# Side-chain swaps in a minibinder against Rcp1

The target was the bacterial response regulator Rcp1.

Target sequence: MLLKRPENDVAPVNLLLVEDDDFEAAAVKRAFLKARISNTIIRASDGEEALDILEGRHPEKSISSPLIALVDINMPRMGGMEFIAELRKRPHLSSLICFVLTTSSDPDDVSEAYALNVAGYIVKQTAGEDFSNLLNLLGDYWVTVQMPCSPAPHPVPS

Starting binder: GLQVYEEEDKKKREVTVRVEYDGETEEYTIFFPNPISNSMYKQALPIILAVIVFKAARRLRRRREQQ

Computed backbone of the complex, before any changes:
């Protein structure tokens, strides 16, 4: 699957993948290559490495804008939400678009994601898991998203 | 084989993804608690979906291998 690049010189979005499992990260990168998805993936094994990459302190890895981060907080040693919190404290990184991947509907994690301005919160469903628990925990919060309306692509003369 | 089903629910502001491989399934729901621009959404969502699908496919294949 190749993501279409807009012809108006908008660079394709790069992905910072924060994932502690070496095999999961390698599998994602290999699958992108097999599917001919040309977007760059830079992997960080934890939040500290992710910050080093973003701040230009990493000896081997760098990533350029535009970029999004996908943070898998299923990691055994948790740094994913702490990493996002650290991003928000830094003016040059405070608007980085972050998606969180989790198997948890823990109310603390959900509430923190809203407070840290996370763009997407991705929950893996297990058999029999009921969404009503998540909605009850978020009862005072509305999720507001500008979804792509089925917009006809506007042809741009080139 | 691998089959992928995606459904957008604009009323709930969520996207549901179901990945099926040889009778085994995993489902994911993406909630969008904070809005982003339509341009960024169009670029980000396919990347995020691809990662979800690839991780799910790997996990489902591993489960089948335990048969």
């Amino acid at each position: 699957m190749l993501l279409k690049r807009p012809e108006n010189d908008v660079a394709p979005v790069n992905l910072l993948l924060v994932e502690d499992d070496d095999f999961e990260a390698a599998a994602v990168k290999r699958a992108f290559l097999k599917a001919r998805i040309s977007n760059t993936i830079i992997r960080a094994s934890d939040g500290e490495e992710a910050l080093d990459i973003l701040e230009g302190r990493h000896p081997e890895k760098s990533i350029s804008s535009p970029l999004i981060a996908l943070v898998d907080i299923n990691m055994p040693r948790m740094g994913g939400m702490e990493f996002i919190a650290e991003l928000r404290k830094r003016p040059h990184l405070s608007s980085l678009i972050c998606f969180v991947l989790t198997t948890s509907s823990d109310p603390d994690d959900v509430s923190e994601a809203y407070a840290l301005n996370v763009a997407g919160y991705i929950v893996k469903q297990t058999a029999g898991e009921d969404f009503s628990n998540l909605l009850n925990l978020l009862g005072d919060y509305w999720v507001t998203v500008q979804m792509p309306c089925s917009p006809a692509p506007h042809p741009v003369p080139s | 084989g691998l089959q992928v089903y995606e459904e957008e629910d604009k009323k709930k502001r969520e996207v549901t993804v179901r990945v099926e491989y040889d009778g085994e399934t995993e489902e994911y729901t993406i909630f969008f608690p904070n809005p982003i621009s339509n341009s960024m959404y169009k670029q980000a969502l396919p990347i995020i979906l691809a990662v979800i699908v690839f991780k799910a496919a790997r996990r489902l294949r591993r489960r089948r291998e335990q048969q």

All structures and binding outcomes described here were computational predictions, and none was measured.

## E26Y/Y28F

In the binder's third strand, E26 formed a salt bridge with target K124, while Y28 lay against target L101, I122 and K124. For binding to the target, E26Y/Y28F was predicted to be very harmful. No reliable binding arrangement emerged. Losing the charge pair was a plausible cause, although the missing tyrosine hydroxyl could also have mattered. The starting binder remained the running best.

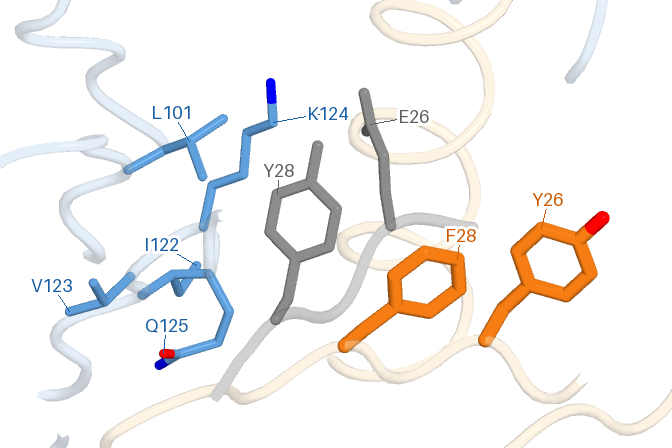
E26Y/Y28F overlaid on the earlier pose, with old side chains in gray, new ones in orange and target residues, including L101, I122 and K124, in blue. Here and below, any dashes link polar atoms that lie close in one sampled model; the description keeps to bonds found in a majority of the models.

## K10R/R13G/N34Q

Binder K10, in a loop, had no lasting target contact, and R13, in the second strand, grazed target W142. Loop residue N34 touched target N117 and hydrogen-bonded to the backbone of V118. With these swaps, binding was expected to decrease relative to the running best. The binder shifted, and Q34 lost the hydrogen bond and only brushed N117. Glutamine's extra methylene may have misplaced the amide.

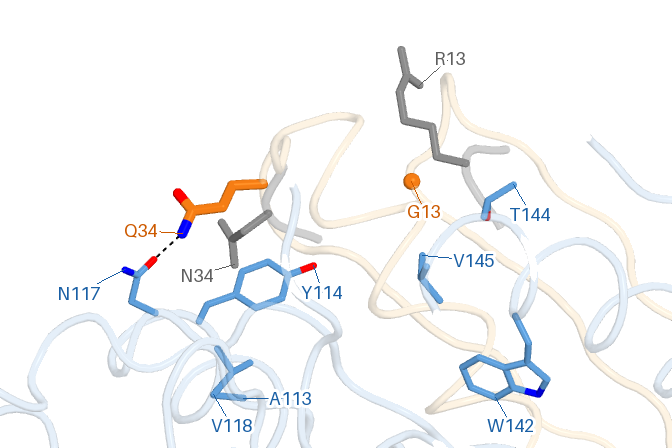
N34Q and R13G near target N117, V118 and W142.

## E8R/F32L/K55F

E8, in the binder's first strand, made no steady contact, and binder F32 skimmed target F99, A119 and V143. On the helix, K55 formed salt bridges with target E19, E24 and D72. The E8R/F32L/K55F mutation severely compromised predicted affinity. F55 rested against target E24, V28 and L101 but could not pair with the acids. Leaving that cluster without a positive partner was the likeliest cost.

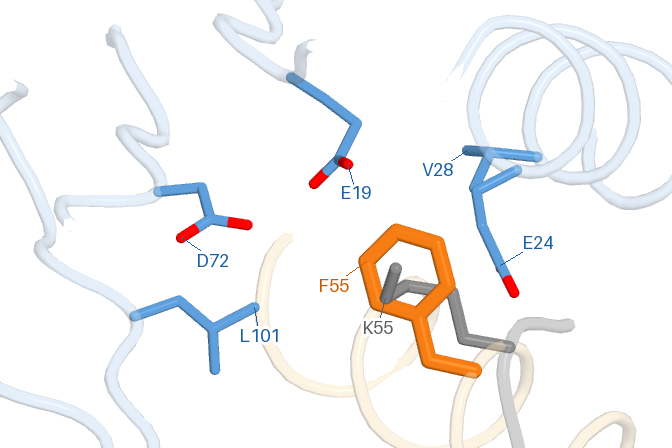
K55F beside target E19, E24, V28, D72 and L101.

## Y28F/F31V/P33A

Binder Y28 touched target L101, I122 and K124. Further along the strand, F31 covered target Y121, V123, F131 and L134, and loop residue P33 met target Y114, A119 and G120. These swaps greatly weakened modelled affinity. F28 retained only K124, V31 kept its backbone bond to Y121 but packed on L135 and L138, and A33 contacted only A119. Binder N34 also lost its hold. Together, the smaller side chains probably covered too little surface.

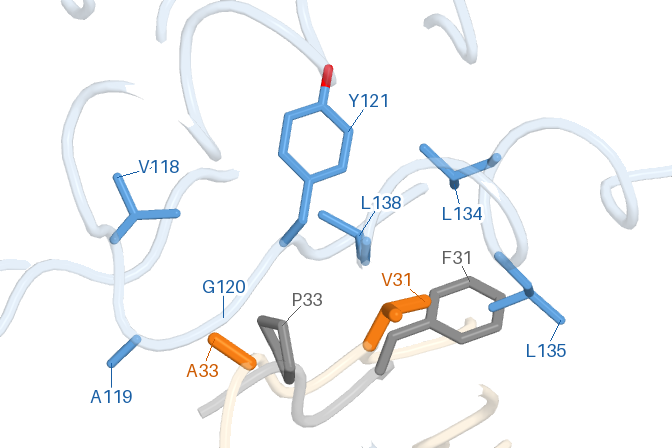
F31V and P33A near target A119, Y121, L135 and L138.

## E27D/I48A

Binder E27 paired backbone to backbone with target Q125, while I48 reached from the helix to target I68, L70, F99 and I122. For binding, E27D/I48A was computed to be highly detrimental. D27 preserved its contacts, but A48 touched only F99, and the binder moved. A methyl group probably left this hydrophobic pocket underfilled.

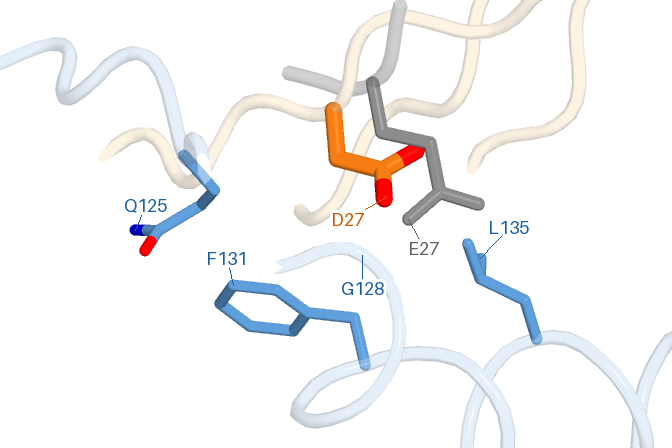
E27D near target Q125 and F131.

## E26Q/F32Y/Q43N

Binder E26 paired with target K124, binder F32 lightly touched target F99, A119 and V143, and helix residue Q43 leaned on target V13. In this variant, binding was expected to fall far below the running best. The complex could not be modelled with confidence. Glutamine resembles glutamate but lacks its charge, which again pointed toward the salt bridge without excluding the other swaps.

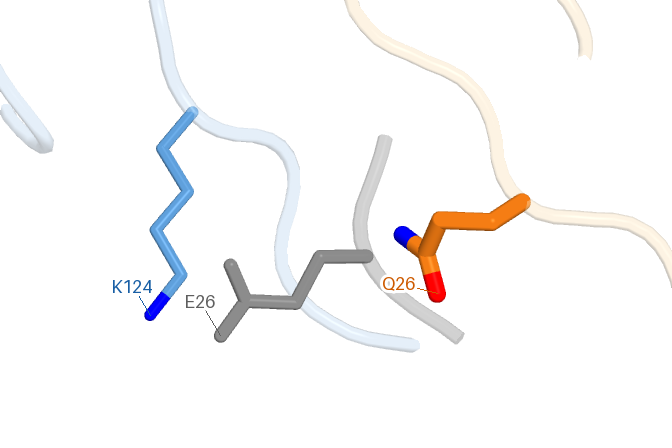
E26Q overlaid on the earlier pose beside target K124.

## E26Q/I36M/P46E

Here E26, the partner of target K124, changed along with binder loop residue I36, which touched target I97, and helix residue P46, which touched target L3. The combination sharply compromised predicted affinity. No dependable pose was found. Besides neutralizing position 26, the design put a charge next to a leucine, and either might have hurt.

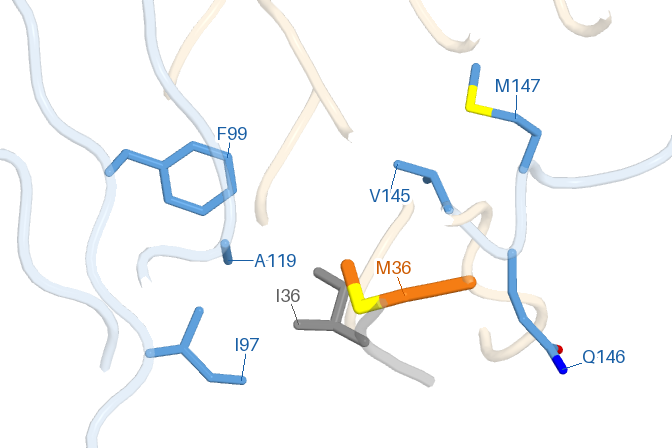
I36M overlaid on the earlier pose near target I97, F99 and A119.

## E26K/I36Q/V51Q

Binder E26 and I36 contacted target K124 and I97, respectively, and V51 on the helix sat among target V28, F32 and L70. E26K/I36Q/V51Q weakened computed affinity by a wide margin. The binder's placement became uncertain. Each swap had a plausible cost: lysine would repel K124, and both glutamines would bring polar amides to nonpolar surfaces.

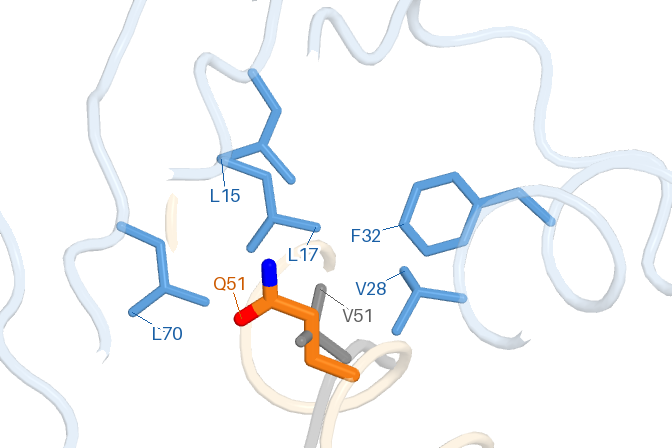
V51Q overlaid on the earlier pose among target V28, F32 and L70.

## I47L/F54A

Both positions lay on the binder's helix. I47 touched target L3, V13, L15, F32 and N39, and F54 touched target A31, F32 and I37. For binding to the target, I47L/F54A was predicted to be beneficial, and this design became the running best.

L47 retained V13, F32 and N39, while A54 met target V28. As the binder shifted, its F32 settled onto target F99 and its Q43 hydrogen-bonded to the backbone of target V13. Removing a bulky ring may have let the helix sit better, though the swaps were never tested separately.

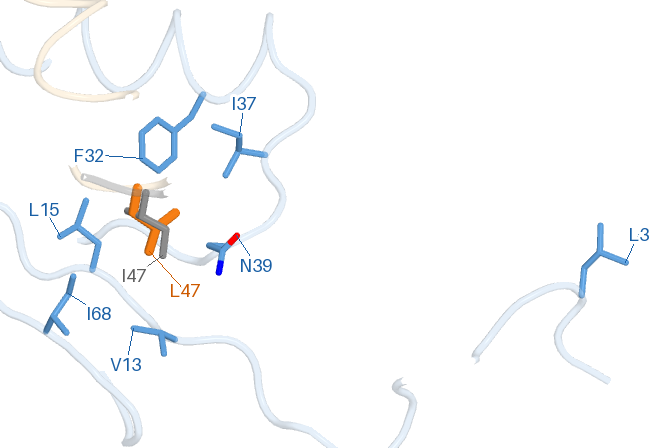
I47L near target V13, L15, F32 and N39.

## R18F/N34K

In the new running best, binder R18 on the second strand had no stable contact, and N34 still bonded to the backbone of target V118. With R18F/N34K, binding was expected to decrease steeply. F18 reached target F131, but K34 lost the hydrogen bond, and binder I48 left target L70. The added aromatic contact apparently did not make up for these losses.

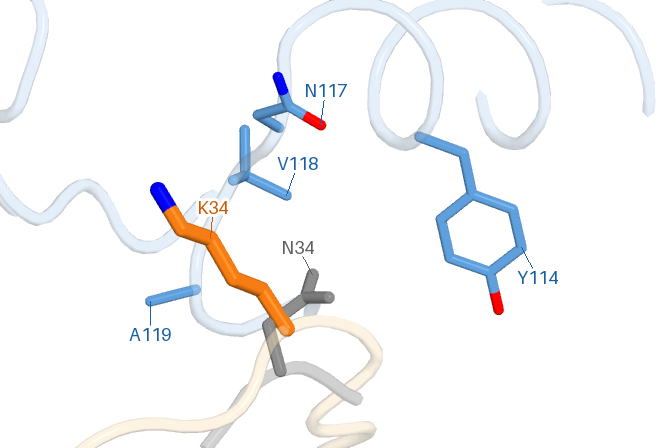
N34K near target N117 and V118.

## K11F/V51I/R59E

Binder loop residue K11 made no regular contact, and V51 nestled against target V28, F32 and L70. Further along the helix, R59 formed a salt bridge with target E24 but also lay near the positive K124. The mutation heavily compromised modelled affinity. F11 found no partner, I51 kept the same neighbors, and E59 lost the bridge and only grazed K124. Placing an acid near E24, or crowding the pocket with isoleucine, may have outweighed any relief from repulsion.

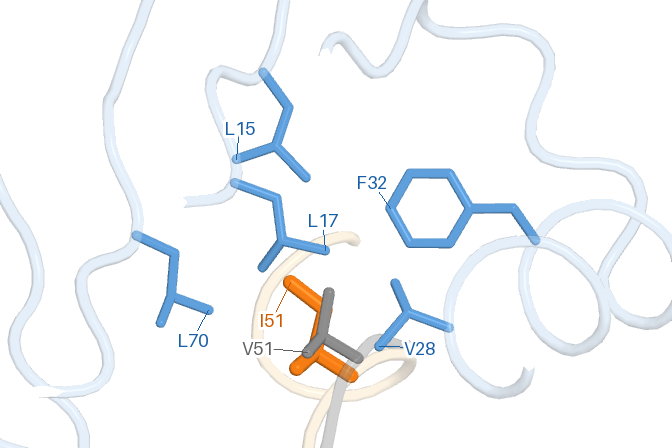
V51I among target V28, F32 and L70.

## K11R/N34Q

Binder K11 had no persistent partner, whereas N34 touched target N117 and bonded to the backbone of V118. K11R/N34Q weakened predicted affinity. R11 remained unengaged, and Q34 kept N117 but lost the hydrogen bond. Binder I36 and I48 also slipped from target I97 and L70. The recurring loss of that bond suggested that asparagine's shorter reach suited the site.

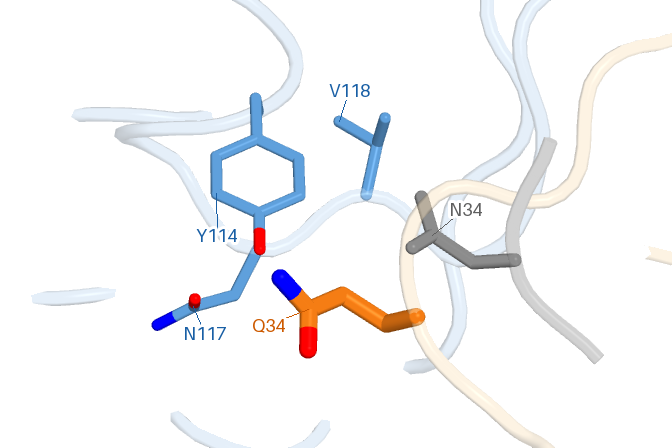
N34Q near target Y114, N117 and V118.

## V4Q/E26Q/F31Y

V4, in the binder's first strand, made no steady contact. E26 paired with target K124, and F31 packed against target Y121, V123, L135 and L138. For binding, these swaps were computed to be strongly harmful. Q26 touched K124 without a salt bridge, and Y31 lost both leucines. New backbone bonds from the binder's second strand to target T144 and Q146 did not rescue the design. The lost charge, or a hydroxyl on a nonpolar patch, could have been responsible.

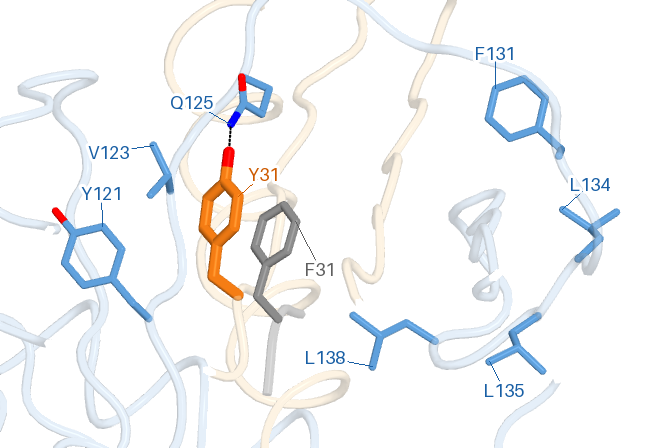
F31Y near target Y121, V123, L135 and L138.

## K10R/R13G/P33F

Binder K10 and R13 had no lasting contacts, while P33 rested on target Y114 and G120. Once these swaps were made, binding was expected to increase relative to the running best, and this design took its place.

F33 packed among target V110, A113, Y114, Y121 and W142, and both F33 and N34 made backbone hydrogen bonds with target A119. R10 and G13 merely brushed target C149 and M147. The phenylalanine probably drove the gain, although it was not tested alone: its ring suited the aromatic pocket and, unlike proline, it had a backbone NH to donate.

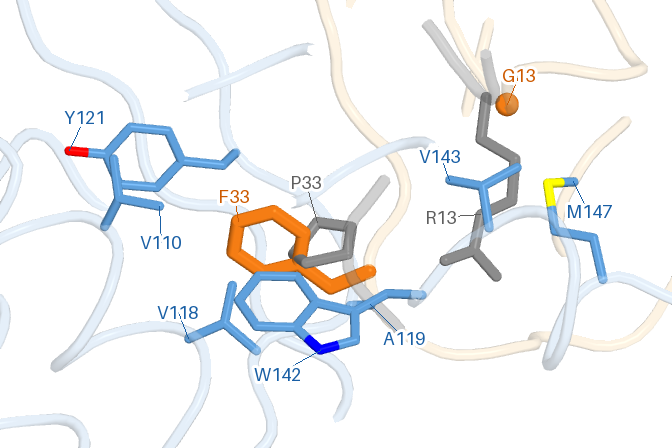
P33F and R13G near target V110, A119, Y121, W142 and M147.

## K11R/K12R/A44I

Binder loop residues K11 and K12 lacked steady partners, and A44 on the helix only skimmed target I68 and F99. The mutation spared predicted affinity without improving it, so the running best stood. I44 packed on both residues, the R11 backbone bonded to target W142, and R12 grazed it. However, binder F33, I36 and M40 lost target V110, I97 and I68, respectively, so gains and losses may have cancelled.

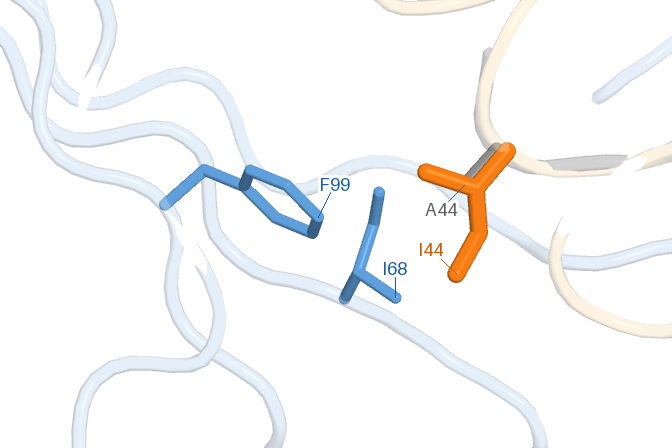
A44I beside target I68 and F99.

## K11R/E65A

Neither binder K11 nor E65, near the helix's end, held a steady target contact. K11R/E65A left modelled affinity about as it was, and the swaps were not kept. R11 again made a backbone bond to target W142, while A65 stayed clear of the target. K11R thus seemed harmless, strengthening the case against N34Q in the earlier K11R/N34Q design.

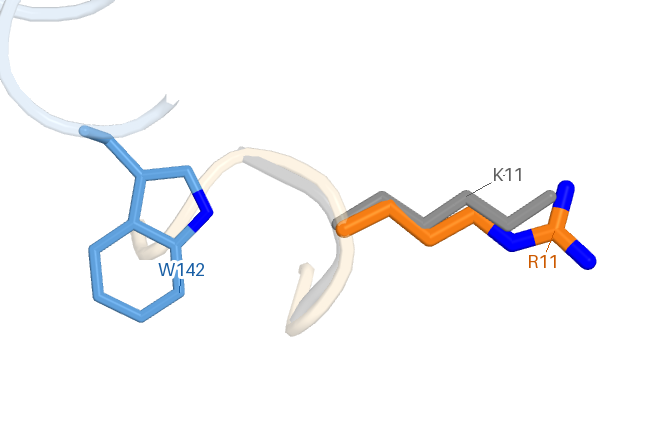
K11R beside target W142.

## K11R/N34Q/I36F

Binder K11 was unengaged, N34 hydrogen-bonded to the backbones of target V118 and A119, and I36 touched target I97. For binding, this combination was predicted to be harmful. Q34 traded both bonds for new ones to N117, while F36 spread across I97, F99 and A119. Binder M40 and Q43 lost target I68 and P12. The new contacts probably compensated poorly for asparagine's bonds, though the larger ring may also have contributed.

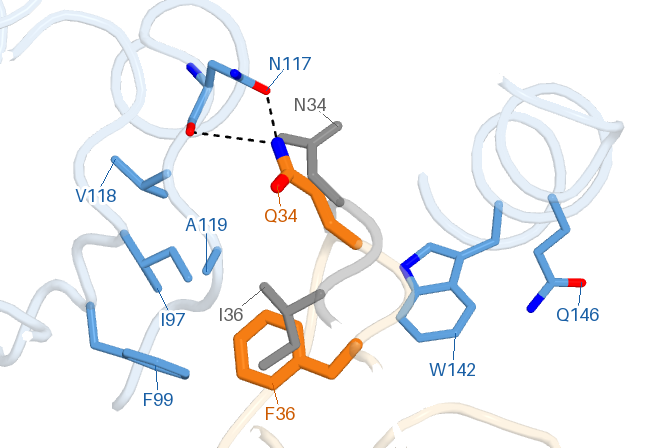
N34Q and I36F near target I97, F99, N117, V118 and A119.

## Y28D/I36Q

Binder Y28 lay across target L101, I122 and K124, and I36 rested on target I97. With Y28D/I36Q, binding was expected to drop far below the running best. No trustworthy model of the complex resulted. Both swaps put polar groups against hydrophobic residues, which probably cost more than aspartate could gain near K124.

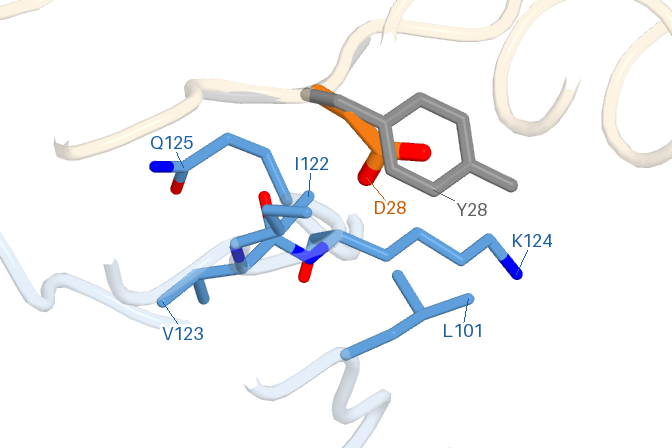
Y28D overlaid on the earlier pose near target L101, I122 and K124.

## The best design

The best design carried K10R/R13G/P33F/I47L/F54A. It was predicted to bind far better than the starting binder, with a confidently modelled interface.

Final binder: GLQVYEEEDRKKGEVTVRVEYDGETEEYTIFFFNPISNSMYKQALPLILAVIVAKAARRLRRRREQQ

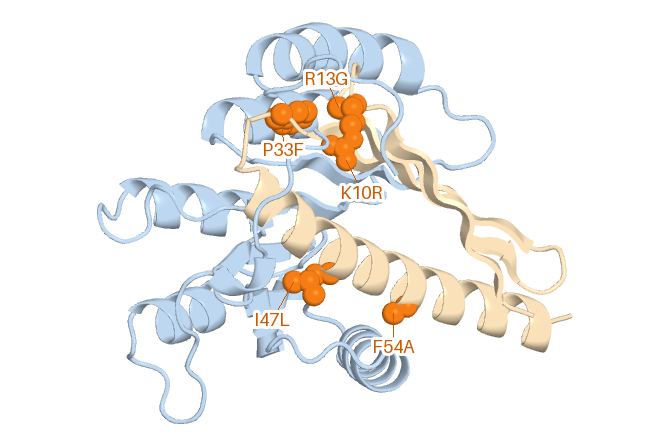
The whole final complex, with the target in pale blue, the binder in pale orange and side chains that differ from the start as orange spheres.

## What the target wants from a binder

The predictions favored a binder strand that paired along target Y121, V123 and Q125, with an acid at binder position 26 facing target K124 and aromatic side chains at 28 and 31. In the following loop, they favored phenylalanine at 33 for the pocket around target Y114, Y121 and W142, asparagine at 34 for the target backbone, and isoleucine at 36 against target I97.

On the binder's helix, the favored design had aliphatic L47, I48 and V51 against the hydrophobic surface that included target V28, F32, L70, F99 and I122, with a small alanine at 54. Positive charge suited the target's acidic cluster: binder K55 paired with E19, E24 and D72, and R58 with E24.

Designs fared worse in the predictions when they removed the charge at binder position 26 or 55, lengthened N34, shrank F31 or I48, or placed polar groups on hydrophobic patches. Swaps at the periphery offered little, and extra contacts alone did not ensure a gain. Because every design combined swaps, these preferences for individual positions remained inferences.